Substitutions in a helical minibinder against Nob1

The target is the endoribonuclease Nob1, which helps to mature the RNA of the small ribosomal subunit. The modelled site consists of the face of one helix and a neighbouring loop, where aromatic and aliphatic side chains lie among charged and polar ones.

Target sequence: MLVLDTSAILSGKFFGSNIATSPKVIEEIKPKGHSWRLLEYMKSVGMEIVEPPEEAIKIVERAAEKTGDLANLSQTDIEVLALAYYLKATLLTDDYSMQNVARELSIKYKSIIEEGIKEKFYWIFKCKSCGKVFEKFHKICPICGGKIKRIKKD

Starting binder, 92 residues: DILARNRMYLNRGLRMLSHTLQIEDRMRRNGDDDRASRARLRKIFRALIAFIEDVLADEPHDPADQGSIAILGTAAARLKASIAASEAIDNQ

Computed backbone of the complex, before any changes:
């Protein structure tokens, strides 16, 4: 289970049914435009929106006071941390203040940048326009921009 | 810069398309072809089509991105056809 902050969602790099976020993250995203369409897609593929319990919020606020990070954290950040605490999930954020509080509460956390790099594929891909074959996933042919057909590797 | 932003959205659309194709392939391999699975896949396809159509309506686009635009346009048309065929099965 991953808990995503606003930046992790807006990166457009993380999809699936093992992902959650708080309602306040959703409230920060305008109900129109590309970010809203991305959000609708993420919900359709299984992202959950879960309200953290007030007890978890209070625990996070106390920990943030203890680390000296409370003034640097929005109410949205506090709710995302609280959700990760409550679900015993891994927090996905590049925010140092959120990482400090996560460390104080023994919440596992990972960098958005590092996790965005780790994609692997088991298919071969062929461009229908130029015929070039790739062992790694390509959304489009990097040579001619043509259509890529996914072909199962033997 | 507006061209870079529009390129970012095109690339996001391509990533979403890739993920959607992986879901469809996984469902096919698992034999998930019942009414509930078809309805779920149609919902995913509609959300992706909506994103693609908004992105393709943006202006201006860098001429170098015409390949990406063409791929997404073709994908949206094929996804719409897949939705229609899937609905025909369920609606008899």
């Amino acid at each position: 289970m991953l808990v995503l902050d606003t930046s992790a969602i807006l990166s457009g790099k993380f999809f699936g049914s093992n992902i959650a976020t708080s309602p306040k993250v959703i409230e920060e995203i305008k109900p129109k435009g590309h970010s809203w369409r991305l959000l609708e897609y993420m919900k359709s593929v299984g992202m959950e929106i879960v309200e953290p319990p007030e007890e978890a919020i209070k625990i996070v606020e106390r920990a943030a006071e203890k680390t000296g990070d409370l003034a640097n954290l929005s109410q949205t950040d506090i709710e995302v941390l609280a959700l990760a605490y409550y679900l015993k999930a891994t927090l996905l954020t590049d925010d140092y203040s959120m990482q400090n509080v996560a460390r104080e509460l023994s919440i596992k956390y990972k960098s958005i940048i590092e996790e965005g790099i780790k994609e692997k594929f088991y298919w071969i891909f062929k461009c229908k326009s130029c015929g070039k074959v790739f062992e790694k996933f390509h959304k489009i042919c990097p040579i001619c921009g043509g259509k890529i057909k996914r072909i199962k590797k033997d | 810069d507006i061209l870079a932003r529009n390129r970012m959205y095109l690339n996001r659309g391509l990533r979403m398309l890739s993920h959607t194709l992986q879901i469809e392939d996984r469902m096919r391999r698992n034999g998930d072809d019942d009414r509930a699975s078809r309805a779920r896949l149609r919902k995913i396809f509609r959300a992706l089509i909506a994103f693609i159509e908004d992105v393709l309506a943006d202006e201006p686009h860098d001429p170098a991105d015409q390949g990406s635009i063409a791929i997404l346009g073709t994908a949206a048309a094929r996804l719409k056809a897949s939705i229609a065929a899937s609905e025909a099965i369920d609606n008899q």

All structures here are predictions, and every outcome is computed from their interfaces rather than measured.

In the starting model, binder helix 1 lays Met16, His19 and Ile23 across a patch formed by target Phe15, Leu38, Tyr41 and Val45. Binder helix 2 follows the target helix, with Ile44 near target Val45 and Phe51 and Asp54 at target Arg37. Each trial modifies the baseline, the best design so far, and is compared with it.

Trial 1 makes Q22R, and the ranking is essentially unchanged. Gln22, on binder helix 1, has no consistent partner, whereas the longer arginine reaches target Glu135. The charges are complementary, but the contact brings no evident benefit, and the starting design remains the baseline.

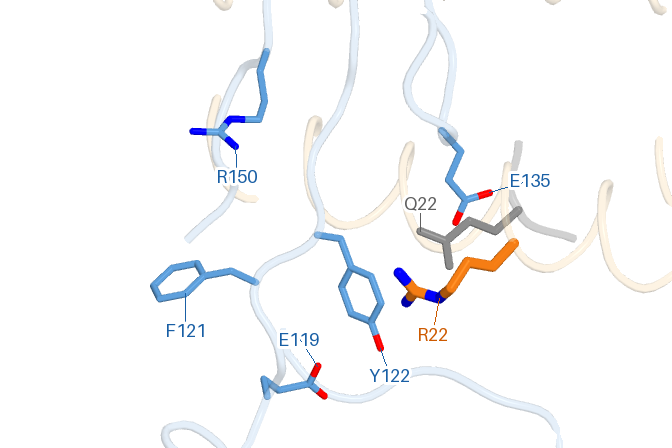
Q22R, with the old side chain in gray, the new one in orange and target residues, including Phe121, Glu135 and Arg150, in blue. Only one of the repeated predictions is pictured each time, with dashes for its possible hydrogen bonds; some don't hold up in repeat predictions, and the text doesn't count them.

Trial 2, L14F/R78S, has a neutral predicted effect and is not kept. Neither original residue, on binder helices 1 and 3 respectively, steadily engages the target. In a shifted pose, binder Phe14 only grazes target Val133 and binder Ser78 only grazes target Ile143, while binder Met16 loses its packing against target Leu38.

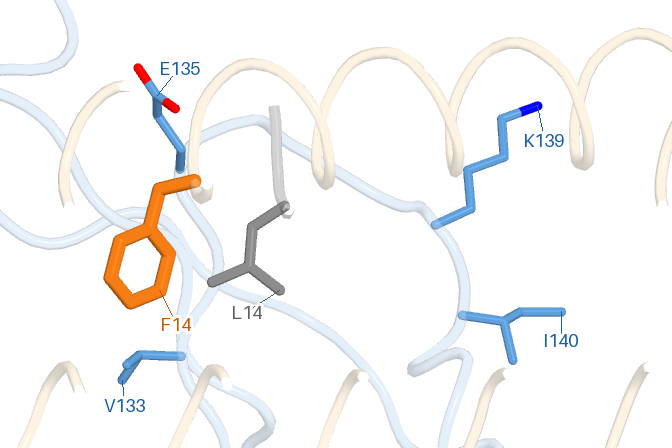
L14F with target Val133, Glu135, Lys139 and Ile140.

Trial 3 tests L14A, which ranks level with the baseline and is set aside. Like leucine, alanine finds no lasting contact here. The pose moves, and binder Ser18 and Gln22 gain hydrogen bonds to target Glu135 without any advantage. At this stage, position 14 seems indifferent to side-chain size.

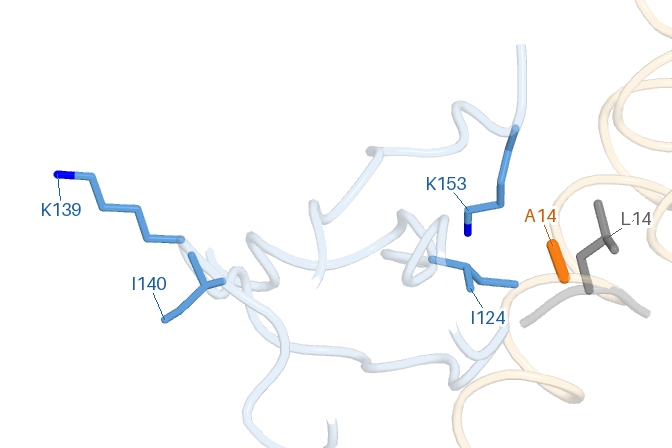
L14A with target Ile124, Lys139, Ile140 and Lys153.

In trial 4, R29W/V55H, the modelled interface deteriorates sharply. Beforehand, Arg29 on binder helix 1 has no regular contact, and Val55 on helix 2 rests against target His34. The variant cannot be placed reliably on the target, so its contacts are unknown. A larger, more polar residue may fit poorly at position 55, but the tryptophan could also be responsible. Both are discarded.

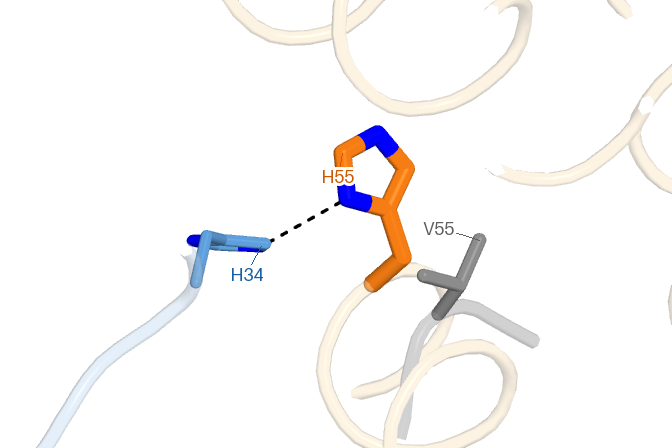
V55H with target His34.

Trial 5, Y9G/D54N, is expected to reduce affinity greatly and is dropped. Binder Tyr9 lies against target His34, which glycine hardly reaches in the shifted pose. Binder Asn54 still touches target Arg37, but the neutral amide cannot keep the aspartate's salt bridge. Lost ring packing, lost charge pairing and glycine's tendency to loosen a helix are all plausible causes.

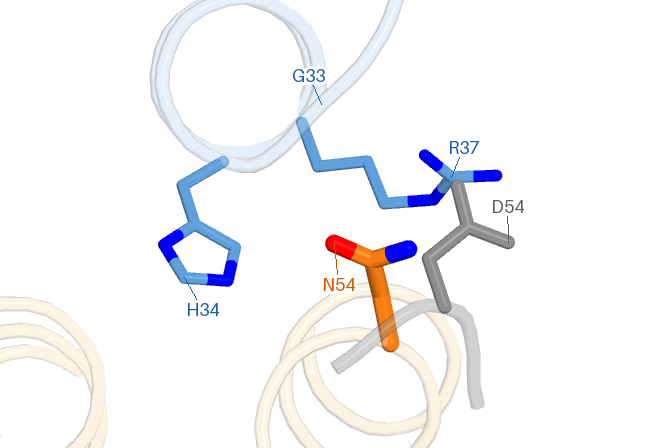
D54N with target Gly33, His34 and Arg37.

Trial 6 introduces L21Y, and the design ranks higher. Leu21, on binder helix 1, just brushes target Arg150, and the tyrosine has no persistent target contact. The pose shifts, but the contacts do not explain the gain. L21Y enters the baseline.

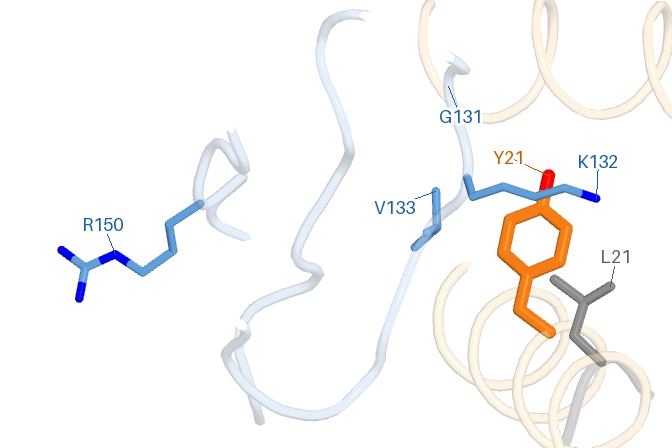
L21Y with target Gly131, Lys132, Val133 and Arg150.

For trial 7, A47E/D65N, the predicted effect is negative. Ala47, on binder helix 2, sits against target Tyr41. Glutamate keeps that contact but brings its negative charge close to target Glu40, while Asn65 on binder helix 3 gains only a glancing contact with target Asp154. Binder helix 1 picks up contacts, including Leu14 with target Phe121, but Thr20 loses its backbone hydrogen bond to target Tyr41. Repulsion is a likely cause, though it is not isolated. The baseline stands.

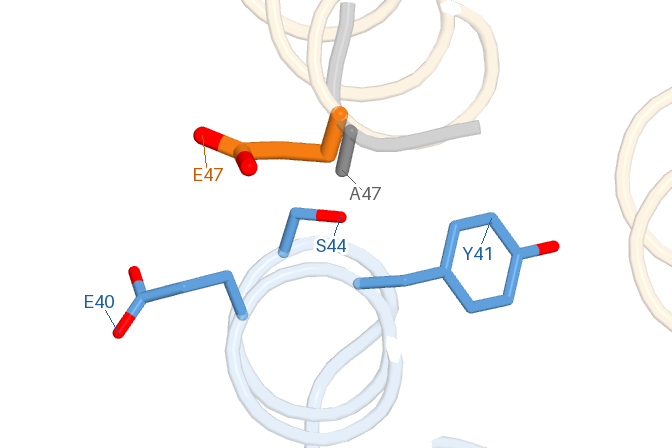
A47E with target Glu40, Tyr41 and Ser44.

Trial 8, H19G/R28K, is inferior by the score and is rejected. Binder His19 covers target Phe15, Tyr41 and Val45, whereas glycine merely skims target Phe14 and Tyr41. As the pose moves, binder Met16 leaves target Phe15, and the backbone bond from binder Thr20 to target Tyr41 breaks. Binder position 28 has no stable contact with either side chain, which points to the missing ring as the likelier cause.

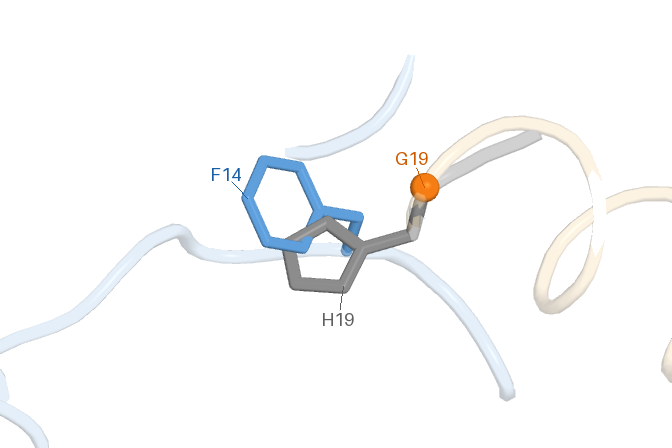
H19G with target Phe14, the old binder laid onto the new pose.

Trial 9 combines Q22R/A81E, with no appreciable change in the modelled interface. Binder Arg22 now forms a salt bridge with target Glu135, where glutamine had no partner, and position 81 on helix 3 stays uninvolved. An exposed ion pair may gain little over contact with water. Neither substitution is carried forward.

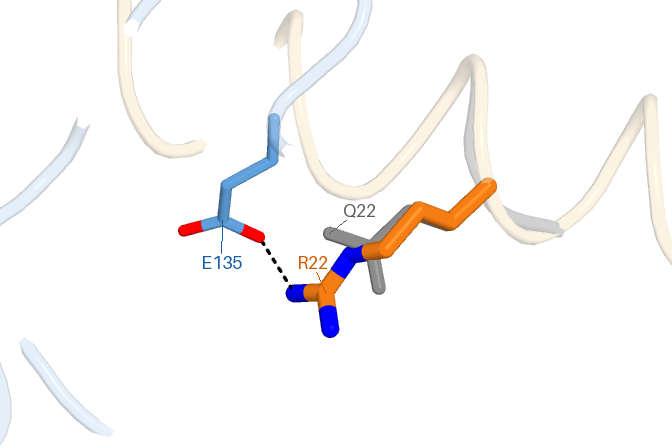
Q22R with target Glu135.

Trial 10, S18A/I44L, ranks far lower and is discarded. Binder Ile44 fits against target Ser44 and Val45, but leucine trades Val45 for Tyr41 in an altered pose. Binder Ala18 gives up serine's faint contact with target Glu135. A new salt bridge from binder Arg15 to target Glu119 does not compensate, and binder Thr20 again loses its backbone bond. Leucine matches isoleucine in size but branches farther from the backbone, so shape may matter here.

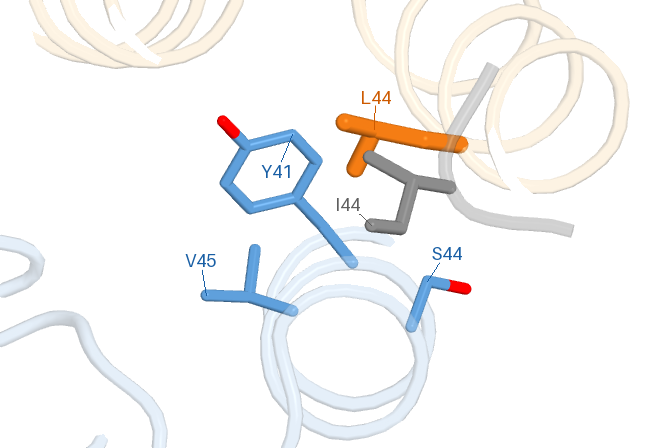
I44L with target Tyr41, Ser44 and Val45.

With I23M/A47M in trial 11, the modelled interface deteriorates. Binder Met23 meets target Val45 as isoleucine does, while binder Met47 extends beyond alanine's contact with target Tyr41 to reach Glu40. The pose changes, and binder Ser18 gains a hydrogen bond to the backbone of target Tyr122. The longer, flexible side chains may disturb a close fit, though their effects cannot be separated. Neither is kept.

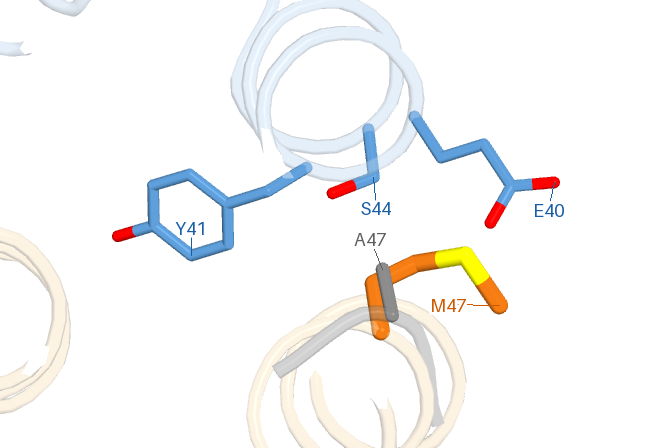
A47M with target Glu40, Tyr41 and Ser44.

Trial 12, R12D/H19Y, is expected to enhance affinity. Arg12, on binder helix 1, hydrogen bonds to the backbone of target Leu10 and Ser11 and lies against Gly12 and Leu38. Aspartate instead touches and hydrogen bonds to target His34. Binder Tyr19 keeps histidine's packing with target Phe15 and Val45, though not Tyr41. Binder Arg15 gains a bond to the backbone of target Gly12, while the binder's Thr20 backbone and Asp58 lose theirs to target Tyr41 and His34, respectively. The larger ring may suit the hydrophobic patch, but either substitution could supply the gain. Both join the baseline.

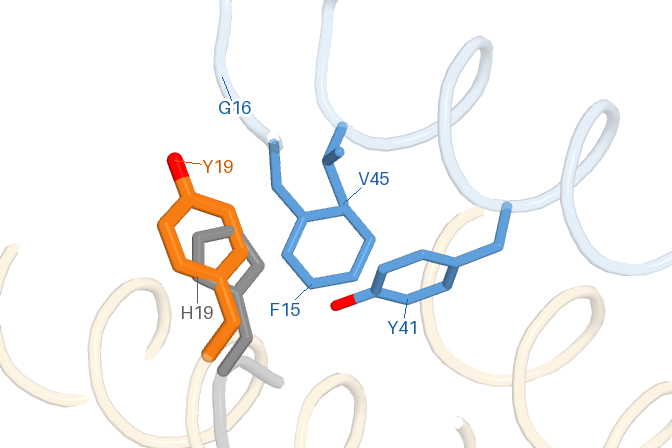
H19Y with target Phe15, Gly16, Tyr41 and Val45.

Trial 13 makes I44L/A50E, and the predicted effect is strongly negative. Binder Leu44 retains target Ser44 and Val45 and adds Tyr41, while binder Glu50 adds a salt bridge to alanine's contact with target Arg37. However, the pose shifts and binder Ala47 comes away from target Tyr41. Both variants containing I44L fare very poorly, perhaps because leucine crowds Tyr41, although each carries a second substitution. The pair is dropped.

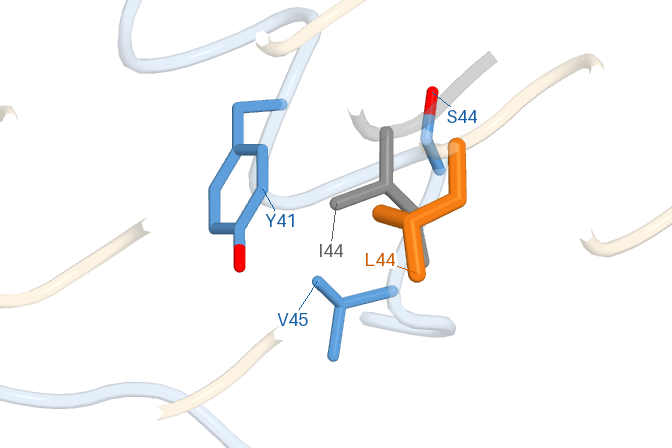
I44L with target Tyr41, Ser44 and Val45.

Trial 14, I71Y, is comparable to the baseline by the score and is not adopted. Ile71, on binder helix 3, has no consistent partner, while tyrosine reaches target Phe125 and Phe137. This aromatic packing outside the main site appears to add little.

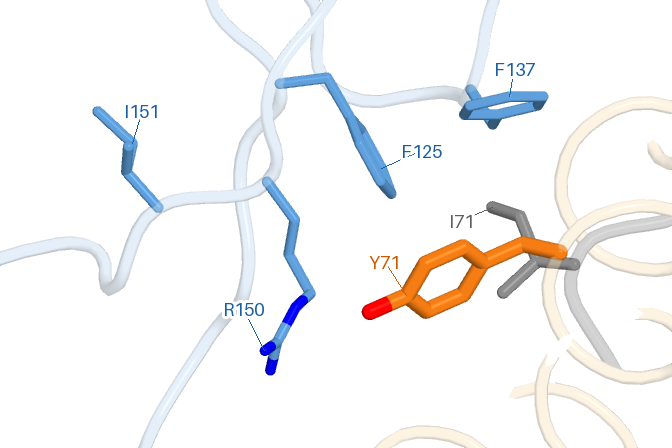
I71Y with target Phe125, Phe137, Arg150 and Ile151.

In trial 15, D12I/S68D, the modelled interface improves. Binder Ile12 gives up aspartate's interactions with target His34 and settles against Gly12. Binder Asp58, in a loop, regains its hydrogen bond to target His34 and packs against it, while binder Asp54 loses its packing with target Arg37 but keeps the salt bridge. Position 68 on helix 3 has no steady contact before or after. Isoleucine may cover the exposed glycine backbone while freeing His34 for Asp58, although an indirect effect of S68D remains possible. Both are carried forward.

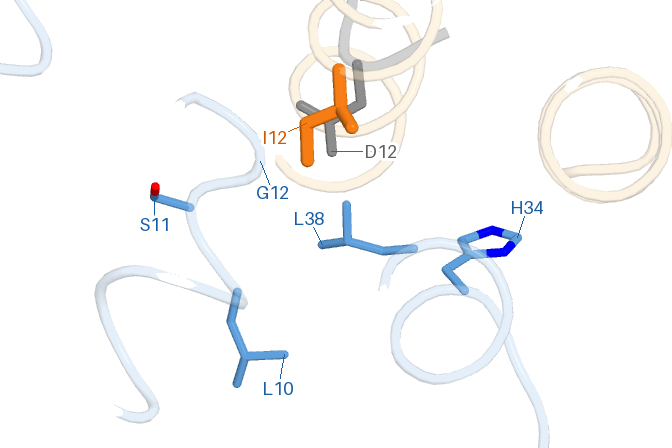
D12I with target Leu10, Ser11, Gly12, His34 and Leu38.

Trial 16, A47G/F51Y, leaves expected affinity about the same. Glycine removes the contact of binder Ala47 with target Tyr41, while binder Tyr51 adds target His34 to phenylalanine's contacts with Arg37 and Leu38. In the shifted pose, binder Ile12 replaces Met16 against target Leu38, and binder Thr20 recovers its backbone bond. Gains and losses may cancel, and the baseline holds.

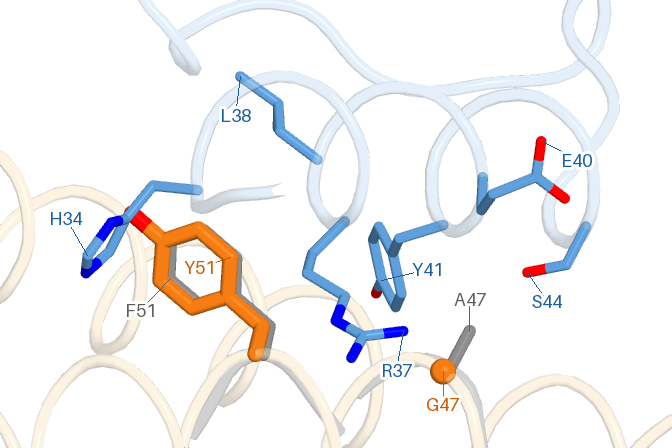
A47G/F51Y with target His34, Arg37, Leu38 and Tyr41.

Trial 17 tests K43Q, and the ranking hardly moves. The pose shifts, but both side chains at this position on binder helix 2 only graze target Ser44, suggesting that the charge matters little. Lys43 stays.

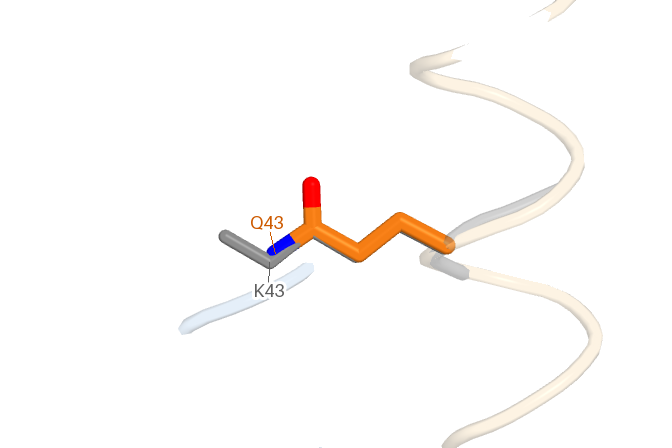
K43Q, with the old binder laid onto the new pose and no target residue near enough to draw.

For trial 18, Y9Q, the predicted effect is neutral. Glutamine on binder helix 1 lies against target His34 as tyrosine does, although binder Asp58 loses its packing there. An aromatic ring therefore seems dispensable at position 9. The baseline keeps Tyr9.

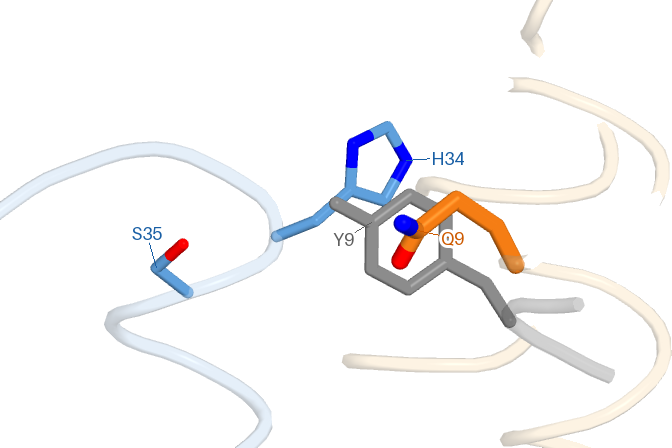
Y9Q with target His34 and Ser35.

The best design overall comes from trial 15. It differs from the start by R12I/H19Y/L21Y/S68D, ranks far higher, and has a confidently predicted interface.

Final binder: DILARNRMYLNIGLRMLSYTYQIEDRMRRNGDDDRASRARLRKIFRALIAFIEDVLADEPHDPADQGDIAILGTAAARLKASIAASEAIDNQ

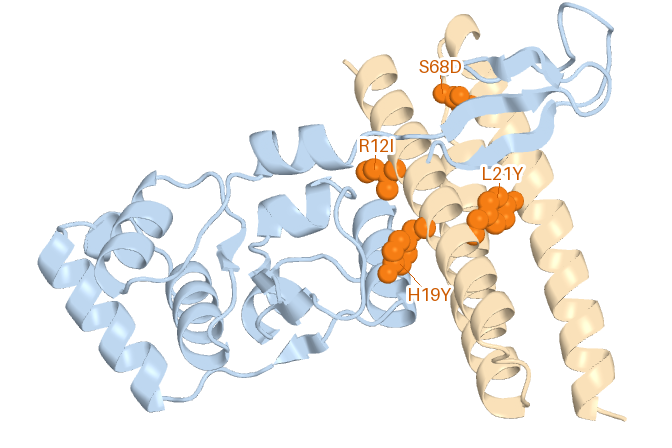
The final complex, with the target in pale blue, the binder in pale orange and side chains that differ from the start as orange spheres.

The predictions favor a binder whose first two helices cover target Phe15, Leu38, Tyr41 and Val45 with closely fitted, mostly hydrophobic side chains. On helix 1, this means Met16 in the middle of the patch, a ring at position 19, Ile23 against target Val45, and Thr20 hydrogen bonding to target Tyr41. Ile12 and Arg15 engage the target loop at Gly12, and Tyr21 helps for reasons the contacts do not reveal. On helix 2, the favored arrangement has beta-branched Ile44, small Ala47 and hydrophobic Leu48 beside target Tyr41, and an aromatic residue at position 51. At the polar end of the site, binder Asp54 pairs with target Arg37, and binder Tyr9, Val55 and Asp58 surround target His34.

The predictions disfavor variants with glycine at binder position 9 or 19, leucine at 44, glutamate or methionine at 47, asparagine at 54 or histidine at 55, although each of these comes with a second substitution. Added peripheral contacts from positions 22 and 71 bring no predicted gain, so the models favor preserving the central fit over extending the interface.